User: The target is a DUF3291 domain-containing protein from Bacillaceae, and the binder is an antibody Fv with a heavy chain (HC) and a light chain (LC), each numbered sequentially.
Target sequence: MIVSITRLHLRGIHTLPTFTWMTVCSHFQIRKTKGLEHISYQKEGVLTYWTMSIWHSPEDMKAFRNHGAHFRAMKHSRQLADELQYIQFSTTTKTLSWDECKERLHQKYRSKVL
Starting binder, our first working design: VH: EVQLQESGPSLVKPSQTLSLTCSVTGDSITRDDWSWIRKFPGNKLEYMGYIDYDGDTNYHPSLKSRISITRDTSKNQYYLQLNSVTTEDTATYYCARYLLYYWGQGTSVTVSS VL: DIVLTQSPATLSVTPGDSVSLSCRASQSVGRYFHWYQQKSHESPRLLIKYASTLESGIPSRFSGSGSGTDFTLSINSVETEDFGMYFCQQSRSFPRTFGGGTKLEIK

Folding the sequences together gives this model.
Amino acid sequence: MIVSITRLHLRGIHTLPTFTWMTVCSHFQIRKTKGLEHISYQKEGVLTYWTMSIWHSPEDMKAFRNHGAHFRAMKHSRQLADELQYIQFSTTTKTLSWDECKERLHQKYRSKVL
Amino acid sequence: EVQLQESGPSLVKPSQTLSLTCSVTGDSITRDDWSWIRKFPGNKLEYMGYIDYDGDTNYHPSLKSRISITRDTSKNQYYLQLNSVTTEDTATYYCARYLLYYWGQGTSVTVSS
Amino acid sequence: DIVLTQSPATLSVTPGDSVSLSCRASQSVGRYFHWYQQKSHESPRLLIKYASTLESGIPSRFSGSGSGTDFTLSINSVETEDFGMYFCQQSRSFPRTFGGGTKLEIK
């Protein structure tokens, strides 16, 4: 299985309505997507948002990412966020701790974990 | 199950380059981050650095001028190269997967004339 | 670098005793703190990750506690297989650093 972790820091509170709407639309799309094993979200303060998704294969993840509401959301993410970071890695489990996922992302971007 | 096995020389002369290989089975090295750690005489552990799933590296600041970590994805192997060794580099060298869940058995390296 | 100080350096006990090993960080590491066991002639083995989460396959007599700068590994009713070295490790800041170790030995 492959894990996708995304961290997004919004530019300010004014972006929250648009971000929330886009997230809701993407969530309804992902729930219907073939190959999804697990999806989880976590917010960090008011402006930082984390997404964890676990997929059977990289191909299923890529098909979701490149289609529909999520594809449109990714195009607008640069307007809403001043930080957009992601990692992917293999796993043998359907669940991972958020501590591990955050550590992995911060290691790649050479930043301190909070 | 992921397994790691270190290989390389057990004796290296001062000023030479130490070269070690880690052979990984059970998962692709392109799907995780991979580390080198060493244990000095007296049980002191030092995290030397890592190579990430994209092939990017990060090294301990004290080693940065003389360390290189590389990989060969076709052999599912990654490598440690430590230049200009001294007797202070005598240690047991371990390869390990990220978060150090999986460690190799370790290989003892002595730097001596 | 974040310095980890383990105490005591050596702990002599009889099987069946309960023990606590201490590790103190020079600055806060939050929950990004881990415990390893190394027996003679073996590789290090992860026991506790993220301060208090027991790794799969590790006996429940092991537990971890603490956050920030002060961390404790507890072994409830030590068994003969538990003797060896114990290391703490932080992963909040690069480079990852280890403590100097505590040797758990038979009395």
The structures here are computed, and so is every change in binding: these are predictions, not measurements. If you tried HC Tyr50 to His together with LC Arg31 to Trp in the binder, what outcome for binding would you anticipate?

Expert: A large predicted decline, so the starting binder remains the working design. HC Tyr50, in CDR-H2, packs against the target's Gln107 and its side chain hydrogen-bonds to that residue's backbone. LC Arg31, in CDR-L1, forms a salt bridge with the target's Asp99. With both changes, the model finds no dependable placement for the binder. One likely factor is that Trp carries no charge to pair with Asp99, though the two changes can't be separated.

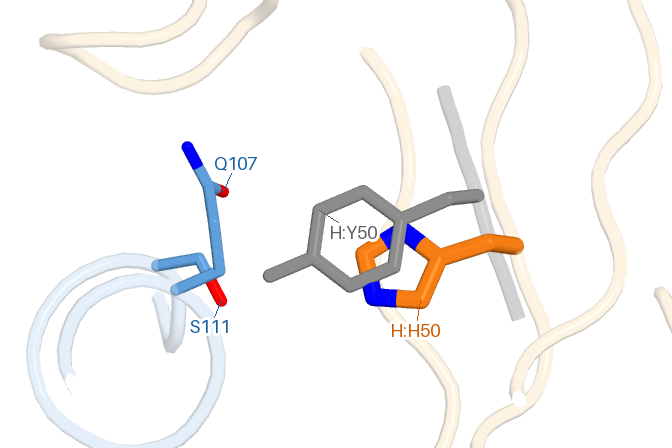
Close-up of HC Tyr50 to His near target residues Gln107 and Ser111, with the old side chain in gray, the new one in orange and the target in blue. Dashes in these pictures mark polar contacts in a single prediction; the discussion ignores those that don't recur across predictions.

User: Next step: HC Tyr53 to Ser, HC Tyr98 to Val and HC Tyr101 to Ser. What are they likely to do to binding?

Expert: Likely diminish it, and by a wide margin in the prediction; the working design is unchanged. Tyr53, in CDR-H2, lies against the target's Ile87 and Lys108. In CDR-H3, Tyr98 packs on Arg104 and Gln107 and hydrogen-bonds to Glu103 and the backbone of Arg104, while Tyr101 packs on and hydrogen-bonds to Glu100. The triple variant has no trustworthy predicted pose. Three aromatic rings are lost at once, which probably strips away much of the contact surface, but the share of each is unknown.

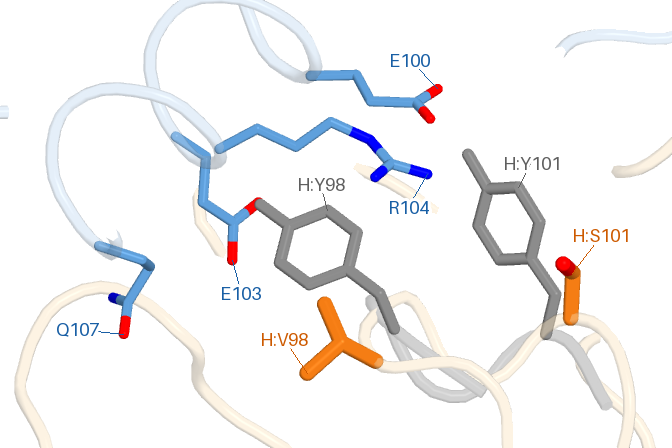
Close-up of HC Tyr98 to Val and HC Tyr101 to Ser near target residues Glu100, Glu103, Arg104 and Gln107.

User: Take LC Tyr32 to Val with LC His34 to Asn. Does that variant retain, exceed or fall short of the working design's binding?

Expert: It falls far short of it in the prediction, and neither change is kept. Both residues are in CDR-L1. Tyr32 packs against the target's Asp99, Glu103 and Val113, whereas His34 only grazes Glu103. The variant's position on the target can't be modelled with confidence. Since Tyr32 has more contact to lose, replacing its broad ring with a small side chain may be the costlier change, but this pair doesn't prove it.

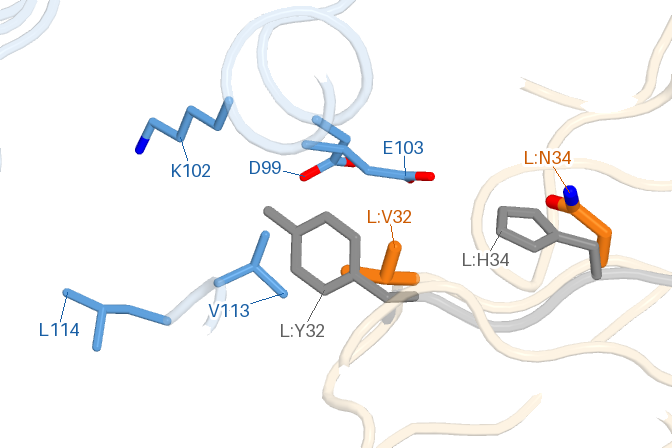
Close-up of LC Tyr32 to Val and LC His34 to Asn, laid onto the earlier design's pose, near target residues Asp99, Lys102, Glu103, Val113 and Leu114.

User: How does changing HC Tyr50 to Ser and LC Tyr50 to Lys affect affinity for the target?

Expert: It probably lowers it severely, so the working design stands. HC Tyr50 has the Gln107 contacts described earlier. LC Tyr50, in CDR-L2, packs on the target's Asp99, Glu100 and Glu103 and hydrogen-bonds to Glu103. Lys should suit those acidic neighbors by charge, yet the pair leaves the predicted complex unresolved. Loss of aromatic surface on both chains is a reasonable explanation.

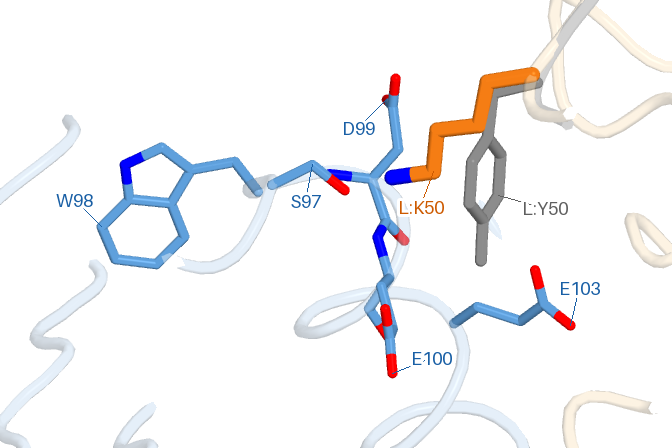
Close-up of LC Tyr50 to Lys, laid onto the earlier design's pose, near target residues Ser97, Trp98, Asp99, Glu100 and Glu103.

User: If you tried HC Asp33 to Asn, HC Tyr53 to Arg and HC Tyr101 to Arg, what outcome would you anticipate?

Expert: A steep predicted decline; all three changes are dropped. Asp33, in CDR-H1, hydrogen-bonds to the target's Gln107. Tyr53 packs on Ile87 and Lys108, and Tyr101 both packs on and hydrogen-bonds to Glu100. None of these contacts can be traced in the variant, because its pose is too uncertain. Arg replaces an aromatic ring at two positions, a plausible cost, though the blame can't be divided among the three.

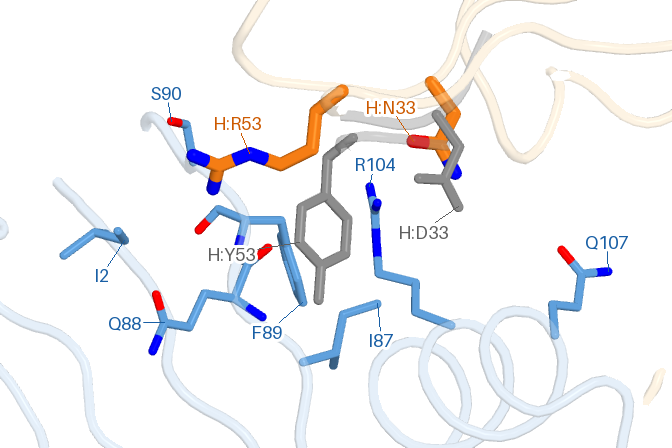
Close-up of HC Tyr53 to Arg and HC Asp33 to Asn near target residues Ile2, Ile87, Gln88, Phe89, Ser90, Arg104 and Gln107.

User: What are HC Tyr50 to Phe, HC Asp54 to Trp and LC Tyr50 to Phe likely to do to binding?

Expert: Likely nothing much: the prediction is about level, and the working design stays as it was. The binder shifts on the target. HC Phe50 now packs on Lys108 instead of Gln107, and HC Trp54, in CDR-H2, trades a salt bridge with Lys108 for packing on Gln88. LC Phe50 still packs on Asp99, Glu100 and Glu103, without the hydrogen bond to Glu103. Elsewhere, HC Tyr53 gains packing on Phe89 and Ser90, while HC Asp33 loses its hydrogen bond to Gln107. Keeping the rings at both position 50s may help offset the lost polar contacts.

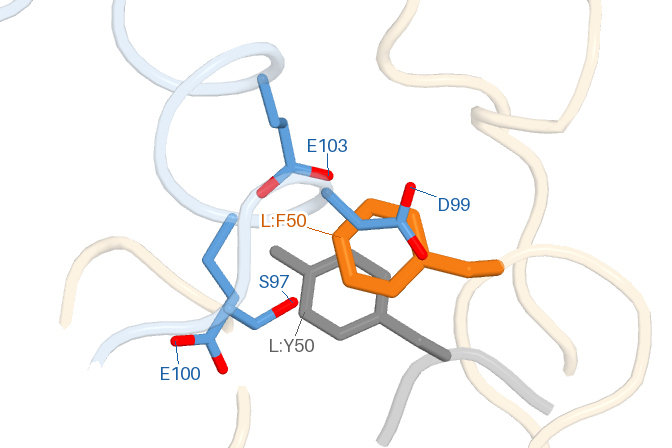
Close-up of LC Tyr50 to Phe near target residues Ser97, Asp99, Glu100 and Glu103.

User: Now HC Asp27 to Glu with HC Asp52 to Glu. Does the variant retain, exceed or fall short of the working design's binding?

Expert: It is predicted to exceed it, so both changes carry forward into a new working design. Asp27, in CDR-H1, hardly meets the target's Ser90; Glu27 packs on and hydrogen-bonds to Thr92. At position 52, in CDR-H2, the salt bridge with Lys108 survives the change. The pose also shifts: HC Asp33 now forms a salt bridge with Arg104, and the backbone of HC Thr30 hydrogen-bonds to Ser90. Glu's extra length may help position 27 reach Thr92, but the gain belongs to the pair.

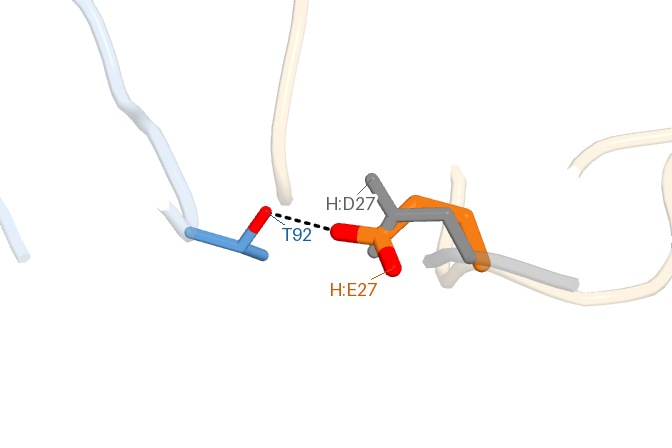
Close-up of HC Asp27 to Glu, with the old binder laid onto the new pose, near target residue Thr92.

User: How do HC Leu99 to Gly and LC Phe94 to Leu change affinity for the target?

Expert: They probably lower it greatly, and the working design keeps Leu99 and Phe94. Leu99, in CDR-H3, packs on the target's Glu100; Phe94, in CDR-L3, packs on Gln107. The model can't say with any assurance where the double variant sits. Gly has no side chain with which to replace Leu99's packing, a likely part of the loss, but the effect of Phe94 to Leu can't be isolated.

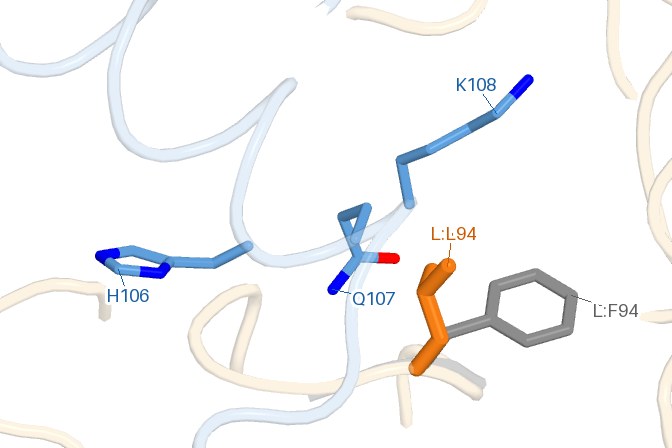
Close-up of LC Phe94 to Leu, laid onto the earlier design's pose, near target residues His106, Gln107 and Lys108.

User: If you tried HC Asn58 to Arg and HC Tyr98 to Phe, what outcome for binding would you anticipate?

Expert: An improvement, by prediction, and both changes join the working design. Asn58, in CDR-H2, has only slight contact with the target's Lys108. Arg58 packs on Arg110 and its side chain hydrogen-bonds to the backbone of Gln107, despite the like charge of Arg110 nearby. Phe98 keeps Tyr98's packing on Arg104 and Gln107 and adds Lys108. Tyr98 has no hydrogen bond to the target in this working design, so losing its hydroxyl may cost little. The two effects remain joined.

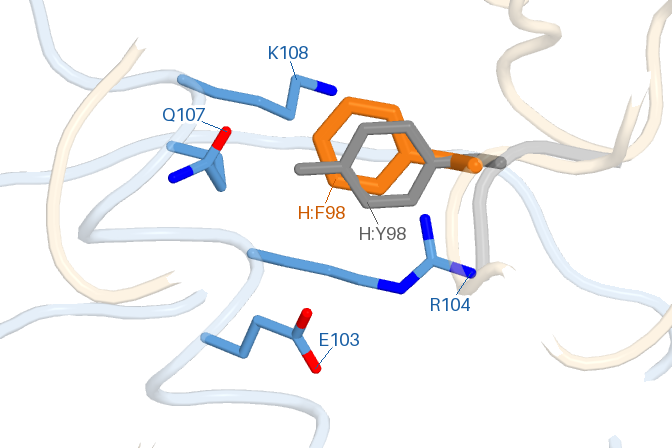
Close-up of HC Tyr98 to Phe near target residues Glu103, Arg104, Gln107 and Lys108.

User: What are HC Tyr53 to Asn and LC Phe94 to Glu likely to do to binding?

Expert: Likely diminish it badly, so neither is adopted. In the current pose, HC Tyr53 packs on the target's Ile2, Phe89 and Ser90, while LC Phe94 lightly meets His106 and Gln107. After the changes, the predicted arrangement is unreliable. Asn is small and polar, a poor substitute for a ring beside Ile2 and Phe89, which may explain part of the drop.

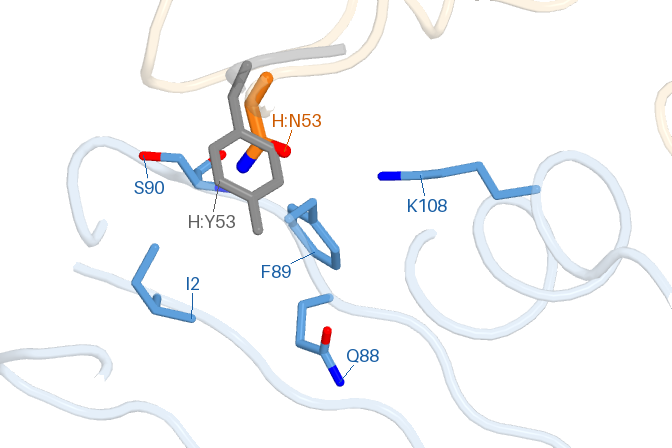
Close-up of HC Tyr53 to Asn, laid onto the earlier design's pose, near target residues Ile2, Gln88, Phe89, Ser90 and Lys108.

User: Consider HC Phe98 to Leu, HC Leu99 to Ala and LC Arg31 to Thr. Does this variant retain, exceed or fall short of the working design's binding?

Expert: It falls well short in the prediction, and the working design is untouched. HC Phe98 packs on the target's Arg104, Gln107 and Lys108, HC Leu99 on Glu100, Glu103 and Arg104, and LC Arg31 has its salt bridge with Asp99. No clear binding pose emerges for the variant. All three replacements are smaller, and Thr is also uncharged, so lost packing and a lost ion pair are both plausible causes.

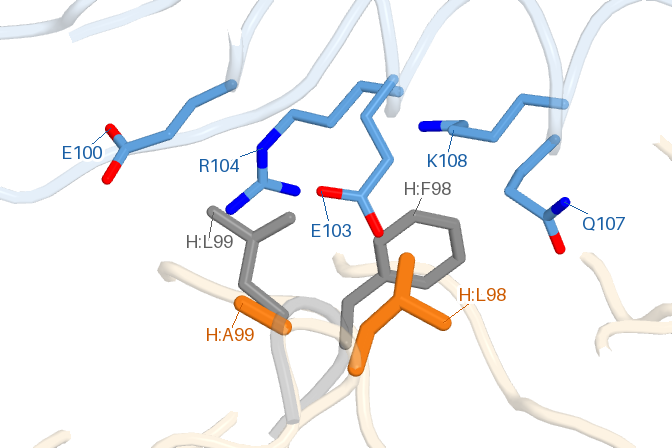
Close-up of HC Leu99 to Ala and HC Phe98 to Leu, laid onto the earlier design's pose, near target residues Glu100, Glu103, Arg104, Gln107 and Lys108.

User: How do HC Asp33 to Tyr and LC Tyr32 to Asp change affinity for the target?

Expert: They probably lower it sharply; both are set aside. Here the contacts can be compared. HC Asp33 has salt bridges with the target's Arg104 and Lys108, but Tyr33 merely brushes Gln88. LC Tyr32 packs on Lys102, Glu103 and His106, while Asp32 keeps only a faint contact with His106. The backbone hydrogen bond from HC Thr30 to Ser90 disappears too. Tyr's lack of negative charge at position 33 probably contributes, alongside the lost ring at LC position 32.

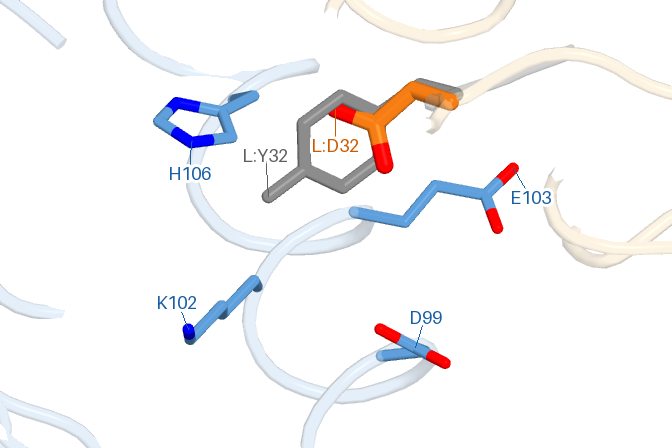
Close-up of LC Tyr32 to Asp near target residues Asp99, Lys102, Glu103 and His106.

User: If you tried HC Thr30 to Asp and LC Ser93 to Arg, what outcome would you anticipate?

Expert: Essentially no change in predicted binding, so the working design keeps Thr30 and Ser93. Position 30, in CDR-H1, holds its backbone hydrogen bond to the target's Ser90, and position 93, in CDR-L3, holds its own to Gln107. Arg93 adds packing on Arg110 and a side-chain hydrogen bond to the backbone of Ser111. Its positive charge near Arg110 may cancel some of that benefit.

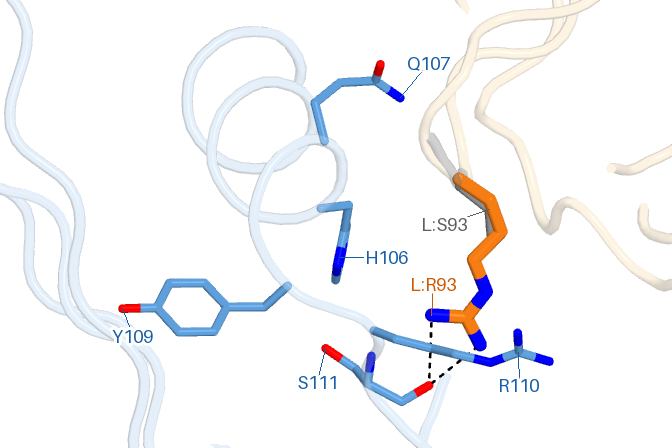
Close-up of LC Ser93 to Arg near target residues His106, Gln107, Tyr109, Arg110 and Ser111.

User: What are HC Arg31 to Lys, LC Gly30 to Ser and LC Ser93 to Tyr likely to do to binding?

Expert: Likely enhance it, according to the prediction, and all three enter the working design. The listed contacts don't explain why. HC Lys31 packs on the target's Thr92 just as Arg31 does, LC position 30 has no steady contact before or after, and LC Tyr93 retains the backbone hydrogen bond to Gln107. The gain can't be assigned to any one of them.

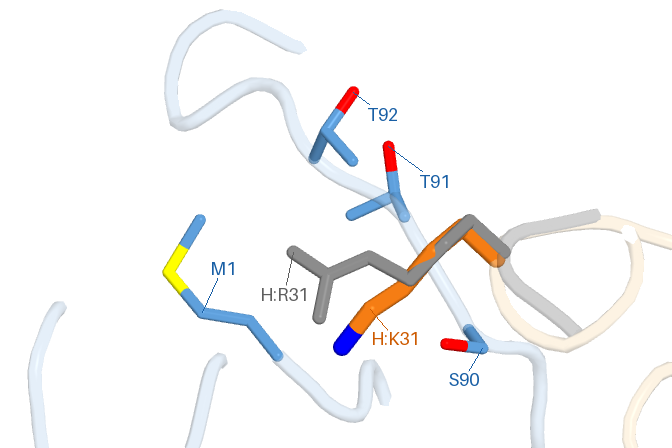
Close-up of HC Arg31 to Lys near target residues Met1, Ser90, Thr91 and Thr92.

User: And HC Phe98 to Gly, HC Tyr101 to Phe and LC Arg96 to Gln: does the variant retain, exceed or fall short of the working design's binding?

Expert: It is predicted to fall far short, and none of the three is kept. HC Phe98 packs on the target's Arg104, Gln107 and Lys108; HC Tyr101 packs on and hydrogen-bonds to Glu100; LC Arg96, in CDR-L3, forms a salt bridge with Glu103 and packs on Gln107. The variant yields no convincing pose. Gly removes the whole ring at position 98, and Gln can't supply Arg96's charge, so either could contribute.

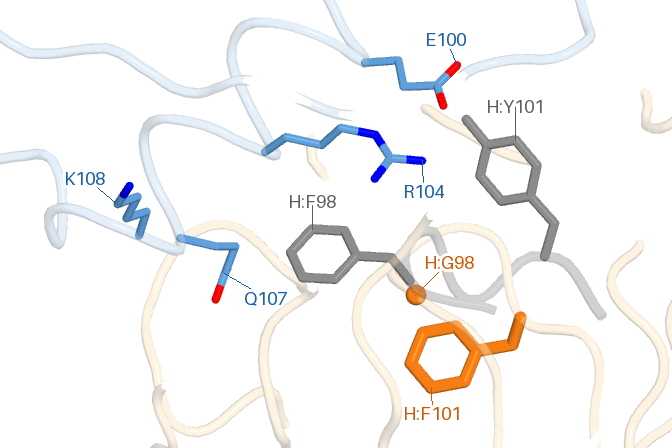
Close-up of HC Phe98 to Gly and HC Tyr101 to Phe near target residues Glu100, Arg104, Gln107 and Lys108.

User: Which design is best overall, and how does it compare with the starting binder?

Expert: The best is the working design carrying HC Asp27 to Glu, Arg31 to Lys, Asp52 to Glu, Asn58 to Arg and Tyr98 to Phe, plus LC Gly30 to Ser and Ser93 to Tyr. Its predicted binding is far better than the starting binder's.
Final binder: VH: EVQLQESGPSLVKPSQTLSLTCSVTGESITKDDWSWIRKFPGNKLEYMGYIEYDGDTRYHPSLKSRISITRDTSKNQYYLQLNSVTTEDTATYYCARFLLYYWGQGTSVTVSS VL: DIVLTQSPATLSVTPGDSVSLSCRASQSVSRYFHWYQQKSHESPRLLIKYASTLESGIPSRFSGSGSGTDFTLSINSVETEDFGMYFCQQSRYFPRTFGGGTKLEIK

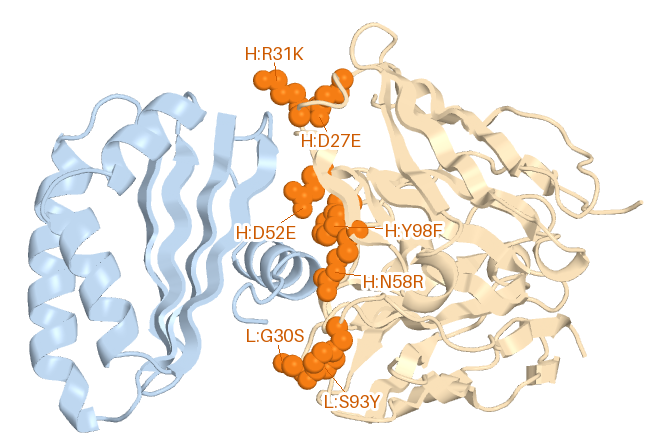
The whole final complex, with the target in pale blue, the binder in pale orange and the side chains that differ from the start as orange spheres.

User: So what does this target want from a binder?

Expert: The predictions favor aromatic side chains and matched charges around the target's helical stretch from Asp99 to Lys108, with further contacts along the strand from Gln88 to Thr91. On HC, keep Tyr53 and Tyr101, a large aromatic at 98, and Leu99. On LC, keep Tyr32 and Phe94. Phe is tolerated at position 50 of both chains within one combined step, so those hydroxyls may be dispensable.

For charge, favor acids at HC 32, 33 and 52, facing the target's Arg104 and Lys108, and Arg at LC 31 and 96, facing Asp99 and Glu103. Glu at HC 27 and Arg at HC 58 add contacts in the steps that improve the prediction. HC 30 and LC 93 bond through their backbones, and the side chains tried there are tolerated.

Avoid shrinking the core aromatics, trimming Leu99, or neutralizing the charged pairs. These lessons stay provisional: every step combines changes, so no single position is proven decisive.